Client: An arginine on a loop of Imm1, an immunity protein from Streptomyces, meets both chains of my antibody Fv. What does the site around it want from a binder?

The target sequence: MSTASEVRSLSVCARWHDGLVADLERIAAEITAYVRALDESTTLRHHFRHADEEGGLWYIEAVPDRGELTVIKQAELTSAGQLHRYSWEHLEDEHGGLTDRAIDPEEDPLEAIPVEEFQRVWTR

The starting Fv: VH: EVQLVESGGGLVQPGGSLRLSCAASGFISFIFPMNWVRQAPGKGLEWVSWIRILRGSIYYADSVKGRFTISRDNAKNSLSLQMNSLRDEDTAVYYCAREVYEDDGKPTEVWGQGTTVTVSS VL: DIQMTQSPSSVSASVGDRVTITCRASQGIYNYVAWYQQKPGKAPKFLIYAASRLASGVPSRFSGSGSGTDFTLTISSLQPEDFATYYCLQEYNSPDTFGGGTKVEIK

This is the structural model for those sequences.
């Protein structure tokens, strides 16, 4: 079982593939296209909040994707009040990145929230 | 350009085993599902299995669960389907398939041409 | 498992005809429906995803509609290359399930 408290960034650059010569920019472009297609084609959305061990808050928008929940937007509000947002428009930076892990509401300590709560954070 | 080629089909007796392979040419993203789909003679399509490597997600149709095992060999850029305890109803053409996202931002799919498995006494 | 009931099982049509194929899910699946075309001896070809969105390279005479449980594929003006068997697929929950197929035949 994965731990629900470790919402990890989608690692666009973390793994070497067969054909190491593969362009890392091409990998990121494919992930961007995939997440964008989900964002643009899916009407069913789930929103969650998670408090991390350091007093920060994580806000997640996820969509059903072949029986799994895929994160398409992720906002990380640090205990210091800094906000880091990840989506197909901005997959990762030095503070983190969009998780590639499927969300499991039954196993992960996530609290379901209304879309309005998510949007208040996302649009800040 | 991604192309997929299946191999490993053949004639086998009930209770036997076969291992199918799907070789990919070109780049394969680890995030997208890779699939096996089959079609019995004169019948419709049936989804068999899919795998998403980076998440470790693997799913099977109920009709094959416990008998078939999907796996990927990253070093050989190939997908495998180990089929054990084969039955007459497993007779089909087996396809592998993968989603691809084109330059226009729209998805398409790449399918192989299929490999035929015949389970017969 | 989610069952997809496709109708009709076959249709005879002429070039230029409007052809409509329906698919009904055994439960609500929102817009998680794909459509495929298959010609004899060939692999399926991906046509439509998310009930109504055209896959890359698919001609605009193909369209899809529906949400919830009832879905349609429409060919607005049938062309000679469109004589094939068409399948719907639900992608909402595993296991993914196909409809039984609709064969479009030349009249």
């Amino acid at each position: 079982m994965s731990t629900a408290s470790e919402v990890r960034s989608l690692s666009v650059c973390a793994r070497w593939h067969d054909g190491l010569v593969a362009d890392l920019e091409r990998i990121a472009a494919e992930i961007t296209a995939y997440v964008r297609a989900l964002d643009e084609s899916t009407t069913l959305r789930h929103h969650f909040r998670h408090a991390d061990e350091e007093g920060g808050l994580w806000y997640i928008e996820a969509v059903p994707d072949r029986g799994e929940l895929t994160v398409i937007k992720q906002a990380e509000l640090t205990s210091a009040g800094q906000l880091h947002r990840y989506s197909w428009e901005h997959l990762e930076d030095e503070h983190g990145g969009l998780t590639d892990r499927a969300i499991d509401p039954e196993e992960d300590p996530l609290e379901a929230i209304p879309v309005e709560e998510f949007q208040r954070v996302w649009t800040r | 350009e991604v192309q997929l080629v299946e191999s490993g089909g053949g004639l086998v007796q009930p209770g036997g085993s076969l291992r199918l392979s799907c070789a990919a040419s070109g780049f394969i993203s680890f995030i997208f599902p890779m699939n096996w789909v089959r079609q019995a003679p004169g019948k419709g399509l049936e989804w068999v299995s899919w795998i998403r490597i980076l998440r470790g997600s693997i799913y099977y149709a109920d009709s094959v669960k416990g008998r078939f095992t999907i796996s990927r060999d990253n070093a050989k850029n190939s997908l495998s389907l180990q089929m054990n305890s084969l039955r007459d109803e497993d007779t089909a053409v087996y396809y592998c398939a993968r989603e691809v996202y084109e330059d226009d931002g729209k998805p398409t799919e790449v399918w192989g041409q299929g490999t035929t498995v015949t389970v017969s006494s | 498992d989610i069952q997809m009931t496709q109708s009709p099982s076959s249709v005879s049509a002429s070039v230029g005809d409007r052809v409509t194929i329906t698919c009904r899910a055994s439960q609500g699946i929102y817009n998680y429906v794909a459509w495929y075309q298959q010609k004899p001896g060939k692999a399926p070809k991906f046509l439509i995803y998310a009930a109504s969105r055209l896959a890359s390279g698919v001609p605009s005479r193909f369209s899809g509609s529906g949400s919830g449980t009832d879905f349609t594929l429409t060919i607005s003006s049938l062309q000679p290359e469109d004589f094939a068997t068409y399948y719907c697929l639900q992608e909402y929950n595993s296991p993914d399930t196909f409809g039984g197929g609709t064969k479009v035949e030349i009249k």

Consultant: That is target Arg66, and the site also takes in a helix carrying Glu30 and Tyr34. Numbering runs sequentially along each chain. The structures and binding outcomes here are all computed, not measured. Each mutant is compared with the incumbent, the best design so far.

Client: Could you help me understand how heavy-chain Phe32Tyr with light-chain Asn31Gln affects recognition?

Consultant: Predicted recognition suffers, so the starting design stays. The tyrosine keeps the phenylalanine's packing against target Glu30 and Tyr34 and adds a hydrogen bond to the Glu30 backbone. The glutamine, like the asparagine, bonds to the backbone of target Ser41. These contacts don't explain the decline.

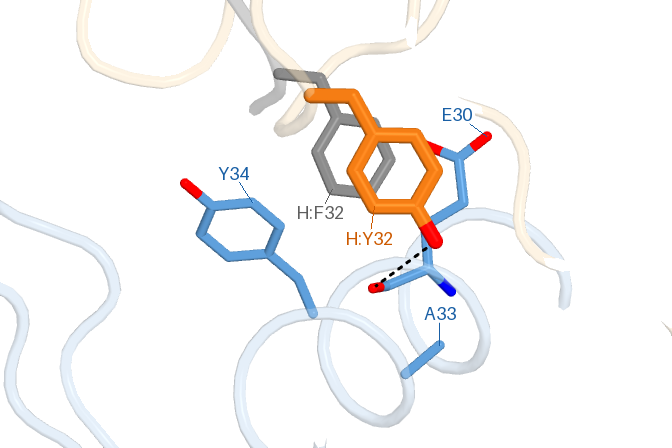
Heavy-chain Phe32Tyr is shown with the old side chain in gray, the new one in orange, and target Glu30, Ala33 and Tyr34 in blue. Each close-up shows one of several predicted models, with close polar atoms joined by dashes; the discussion ignores those that don't recur across predictions.

Client: With light-chain Asp96Leu, would you call the result a stronger or weaker binder?

Consultant: Stronger, by prediction, and it becomes the incumbent. This CDR-L3 position trades a salt bridge with target Arg66 for packing against it, and heavy-chain Asn35 loses its hydrogen bond to that arginine. Heavy-chain Ile31 and Leu54 also gain contact with target Trp16. Burying a carboxylate means stripping away its water, so leucine may be a less costly neighbour for the arginine's long side chain.

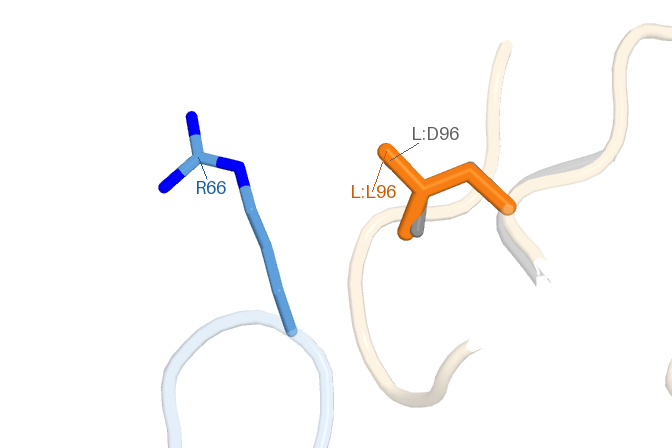
Light-chain Asp96Leu is shown beside target Arg66.

Client: Does light-chain Asn93Val strengthen the hold on the target?

Consultant: No, modelled binding stays roughly where it was, and the mutation is left behind. The asparagine only grazes target Arg66 and Gly67, whereas valine rests against Gly67. That gain may be offset by lost salt bridges, from light-chain Glu91 to target Arg66 and from heavy-chain Arg72 to target Asp18.

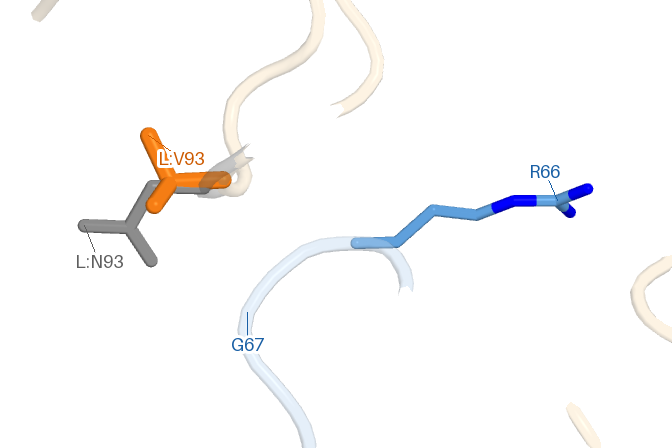
Light-chain Asn93Val is shown with target Arg66 and Gly67.

Client: Does heavy-chain Asp103Pro with light-chain Leu96Asp undermine what the incumbent does well?

Consultant: Yes, it undermines predicted binding, so the incumbent stands. The CDR-H3 proline brushes target Ala33 and Arg36, where aspartate had no lasting contact. The light-chain reversion restores the salt bridge to target Arg66. Since the opposite swap helped on its own, the reversion is the likelier cause.

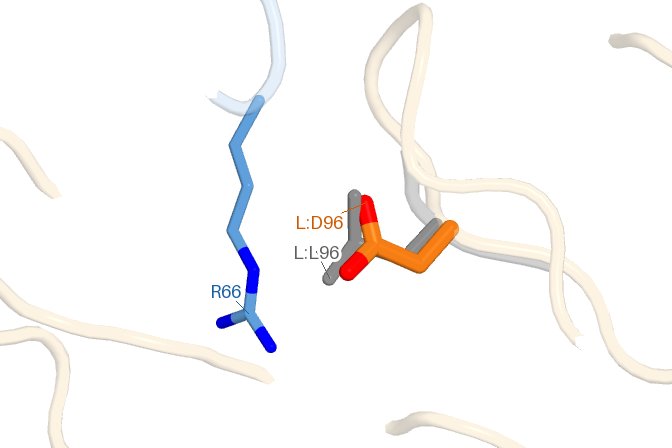
Light-chain Leu96Asp is shown beside target Arg66.

Client: Does the mutant with heavy-chain Leu54Arg, Ser57Arg and Tyr101Ser bind less well than the incumbent?

Consultant: Yes, less well in the predictions, and it is dropped. In CDR-H2, Arg54 swaps packing against target Trp16 and Asp18 for a salt bridge to Asp18, while Arg57 swaps a hydrogen bond to target Glu68 for a salt bridge to target Asp104. In CDR-H3, Tyr101 lay across target Ala33, Tyr34 and Ala37, but serine hardly reaches Ala33. Uncovering that helix face may outweigh the new charge pairs.

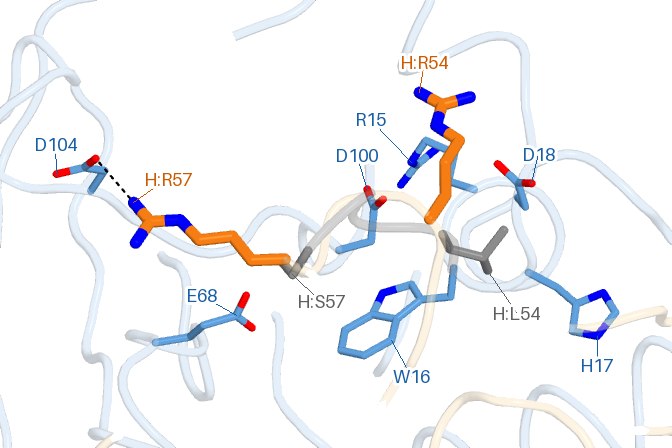
Heavy-chain Leu54Arg and Ser57Arg are shown with target residues including Trp16, Asp18, Glu68 and Asp104.

Client: What happens if we go with heavy-chain Ser29Phe and light-chain Tyr32Val?

Consultant: Computed binding gets much weaker, so neither is kept. The serine hydrogen-bonded to target Glu30, and the tyrosine both lay against target Pro64 and bonded to its backbone. Neither replacement has a hydroxyl or makes a stable contact, and either loss could be responsible.

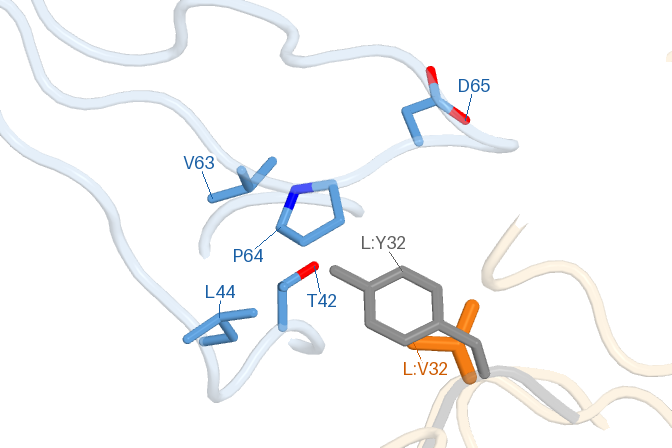
Light-chain Tyr32Val is shown with target residues including Thr42, Leu44 and Pro64.

Client: How do heavy-chain Phe27Glu, Arg55Glu and Tyr101Leu affect recognition?

Consultant: Recognition is predicted to suffer, and the incumbent stays. Glu27 gains a salt bridge to target Arg26, but loses the ring's contact with Ile27 and sits near the like-charged Asp23. Replacing heavy-chain Arg55 removes a salt bridge to target Glu68 and hydrogen bonds to Thr70 and the Asp100 backbone, leaving glutamate against target Arg101 and Ala102. The leucine retains only target Ala33. An acid plausibly suits that acidic patch poorly, though the mutations aren't separated.

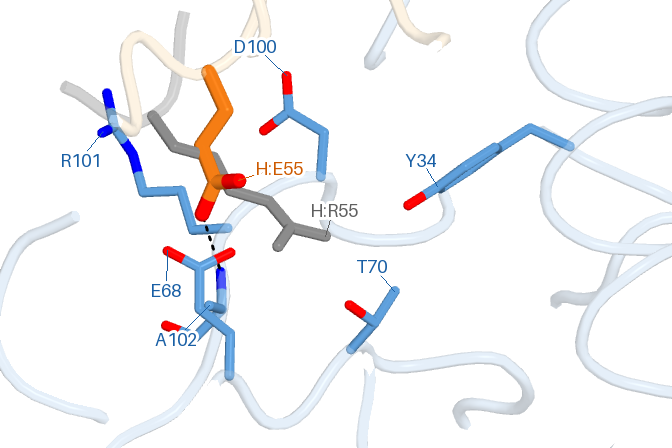
Heavy-chain Arg55Glu is shown with target residues including Glu68, Thr70, Asp100 and Arg101.

Client: Would heavy-chain Phe30Asp with light-chain Glu91Asp make a stronger or weaker binder?

Consultant: Stronger, as modelled, and both are carried forward. The phenylalanine had no steady partner in the incumbent, and its replacement just skims target His17. The shorter light-chain Asp91 keeps the backbone hydrogen bond to target Arg66 but loses the salt bridge. The contacts offer no clear reason for the gain.

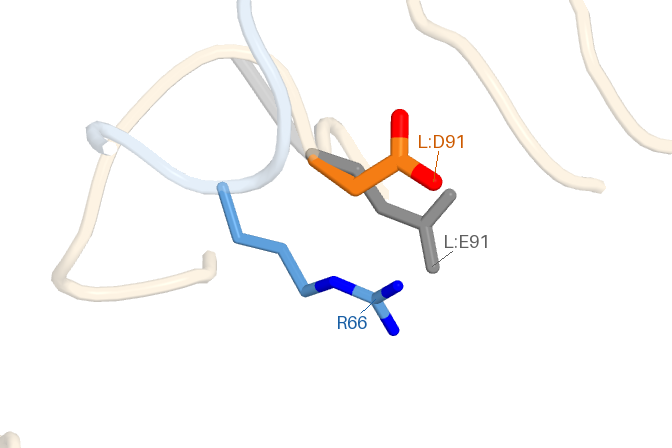
Light-chain Glu91Asp is shown beside target Arg66.

Client: Does light-chain Tyr92His strengthen the binder's hold?

Consultant: No, predicted binding gets weaker, so tyrosine stays. Histidine preserves the backbone hydrogen bond with target Gly67 but no longer leans on Pro64. Aromatic rings pack well against proline, and the smaller, more polar histidine seems a poor substitute here.

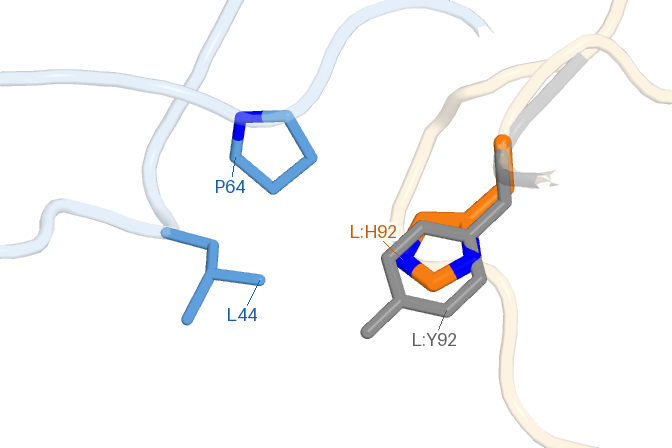
Light-chain Tyr92His is shown with target Leu44 and Pro64.

Client: Do heavy-chain Ile31Leu and Trp50Lys, with light-chain Tyr30Met, undermine the incumbent's binding?

Consultant: Yes, severely in the predictions, and all are discarded. The original residues touched target Ile31, Arg66 with Glu68, and Leu44, respectively. The mutant has no reliable placement on the target, so its contacts can't be read. Lysine in place of a broad ring beside target Arg66 could be repulsive, but that is conjecture.

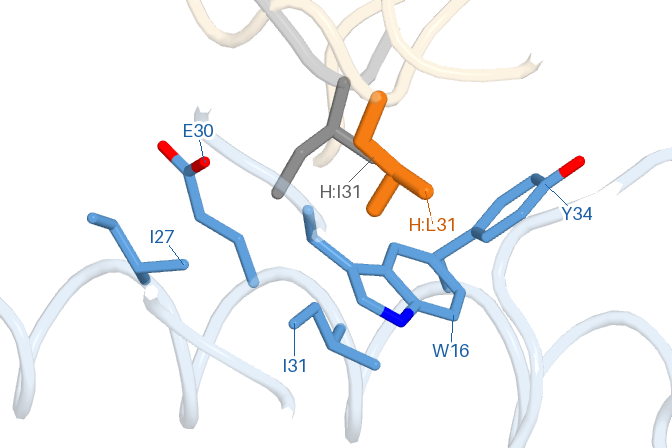
Heavy-chain Ile31Leu is shown with target residues including Ile27, Ile31 and Tyr34.

Client: Does the mutant with heavy-chain Leu54His and light-chain Tyr30Trp and Tyr92Asn bind less well?

Consultant: Yes, it is expected to bind far less well, and the incumbent remains. Histidine reaches target Trp16 and Asp100, where leucine now has no persistent contact, and tryptophan keeps the contact with target Leu44. Asparagine holds the backbone bond to target Gly67 but loses Pro64. That echoes light-chain Tyr92His, though the other mutations may contribute.

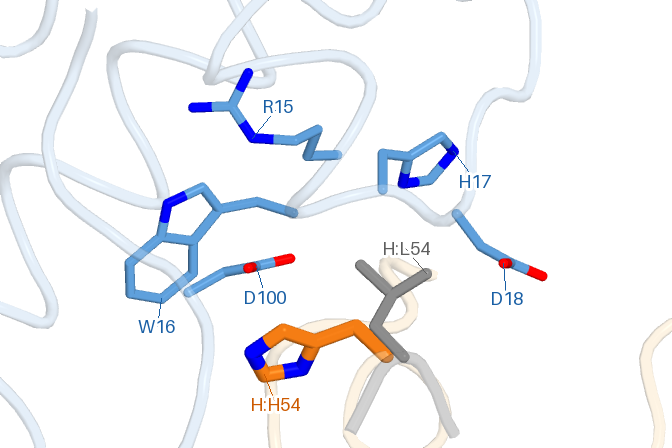
Heavy-chain Leu54His is shown with target residues including Trp16, Asp18 and Asp100.

Client: What happens with heavy-chain Ile31Val and Asp103Pro plus light-chain Asn93Ser?

Consultant: Predicted binding improves, making this the incumbent. The isoleucine touched only target Ile31, while the smaller valine nestles against Ile27 and Glu30 too. Previously unengaged, heavy-chain position 103 now hydrogen-bonds through its backbone to target Arg36, as does heavy-chain Asp104. The serine, like the asparagine, scarcely meets target Arg66 and Gly67. A closer fit to the helix and a stiffer CDR-H3 may both help, but no single mutation can take the credit.

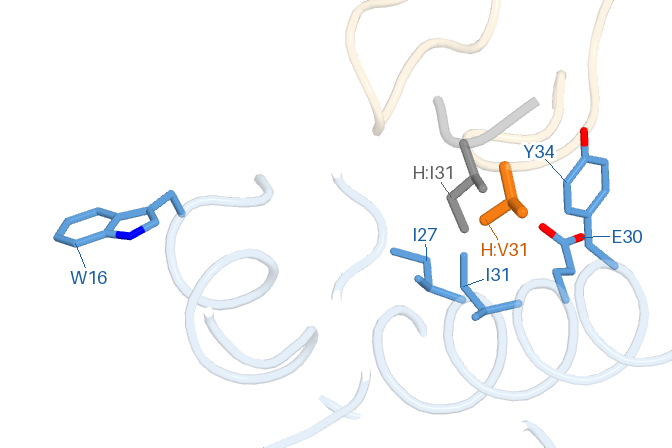
Heavy-chain Ile31Val is shown with target residues including Ile27, Glu30 and Ile31.

Client: Do heavy-chain Arg52Tyr and Asp104Tyr strengthen the grip?

Consultant: No, modelled binding weakens, and neither is adopted. The arginine lay against target Tyr34 and paired with Asp100, whereas tyrosine only brushes Tyr34. Heavy-chain position 104 loses its backbone bond to target Arg36. The binder also shifts, and heavy-chain Val31 loses target Ile27 and Glu30, so the cost may be spread across the interface.

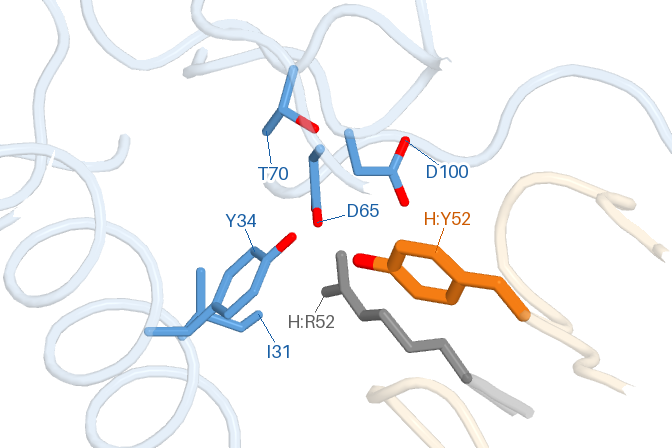
Heavy-chain Arg52Tyr is shown with target residues including Tyr34, Asp65 and Asp100.

Client: Would heavy-chain Glu102Ile with light-chain Tyr30Leu and Ala50Ser be stronger or weaker?

Consultant: Much weaker, by prediction, so the incumbent holds. Isoleucine grazes target Ala33 as glutamate did, leucine still meets target Leu44, and serine turns a faint contact with target Ser41 into a hydrogen bond. Those changes hardly explain the drop. It may be indirect, since heavy-chain Val31 loses some helix packing and heavy-chain Arg52 loses its salt bridge to target Asp100.

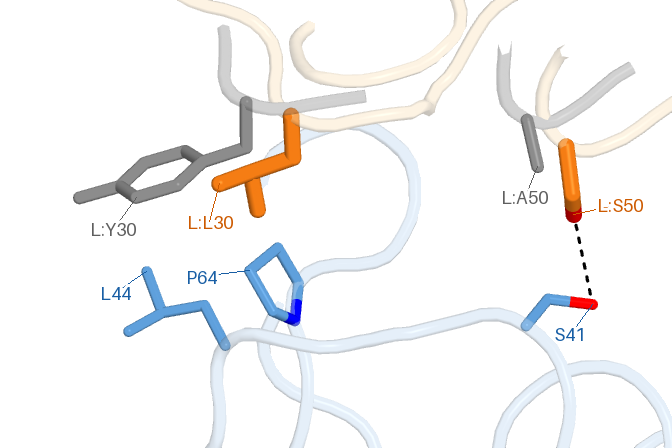
Light-chain Tyr30Leu and Ala50Ser are shown with target Ser41, Leu44 and Pro64.

Client: Which design comes out best overall?

Consultant: The one carrying heavy-chain Phe30Asp, Ile31Val and Asp103Pro with light-chain Glu91Asp, Asn93Ser and Asp96Leu. It is predicted to bind far better than the start, with a confidently modelled interface.

Its sequence: VH: EVQLVESGGGLVQPGGSLRLSCAASGFISDVFPMNWVRQAPGKGLEWVSWIRILRGSIYYADSVKGRFTISRDNAKNSLSLQMNSLRDEDTAVYYCAREVYEPDGKPTEVWGQGTTVTVSS VL: DIQMTQSPSSVSASVGDRVTITCRASQGIYNYVAWYQQKPGKAPKFLIYAASRLASGVPSRFSGSGSGTDFTLTISSLQPEDFATYYCLQDYSSPLTFGGGTKVEIK

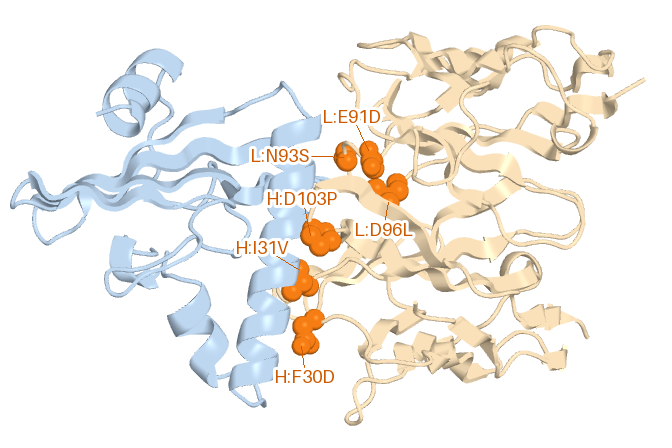
The final complex is shown with the target in pale blue, the binder in pale orange, and side chains that differ from the start as orange spheres.

Client: So what does this target want?

Consultant: Around target Arg66, the predictions favor packing from light-chain Leu96, with heavy-chain Trp50 alongside and heavy-chain Glu99 supplying the charge partner. At target Pro64 they favor tyrosines, at light-chain 92 and probably 32. The target helix appears to suit a compact hydrophobic residue at heavy-chain 31, a large aromatic at heavy-chain 101, and CDR-H3 backbone bonds to its Arg36. Target Glu68 and Asp100 seem best served by heavy-chain Arg52 and Arg55.

The predictions disfavor aspartate at light-chain 96 and histidine at light-chain 92, the clearest lessons because single mutations isolate them. More tentatively, they argue against shrinking the contacting aromatics, replacing those arginines, or giving up packing just to add a salt bridge.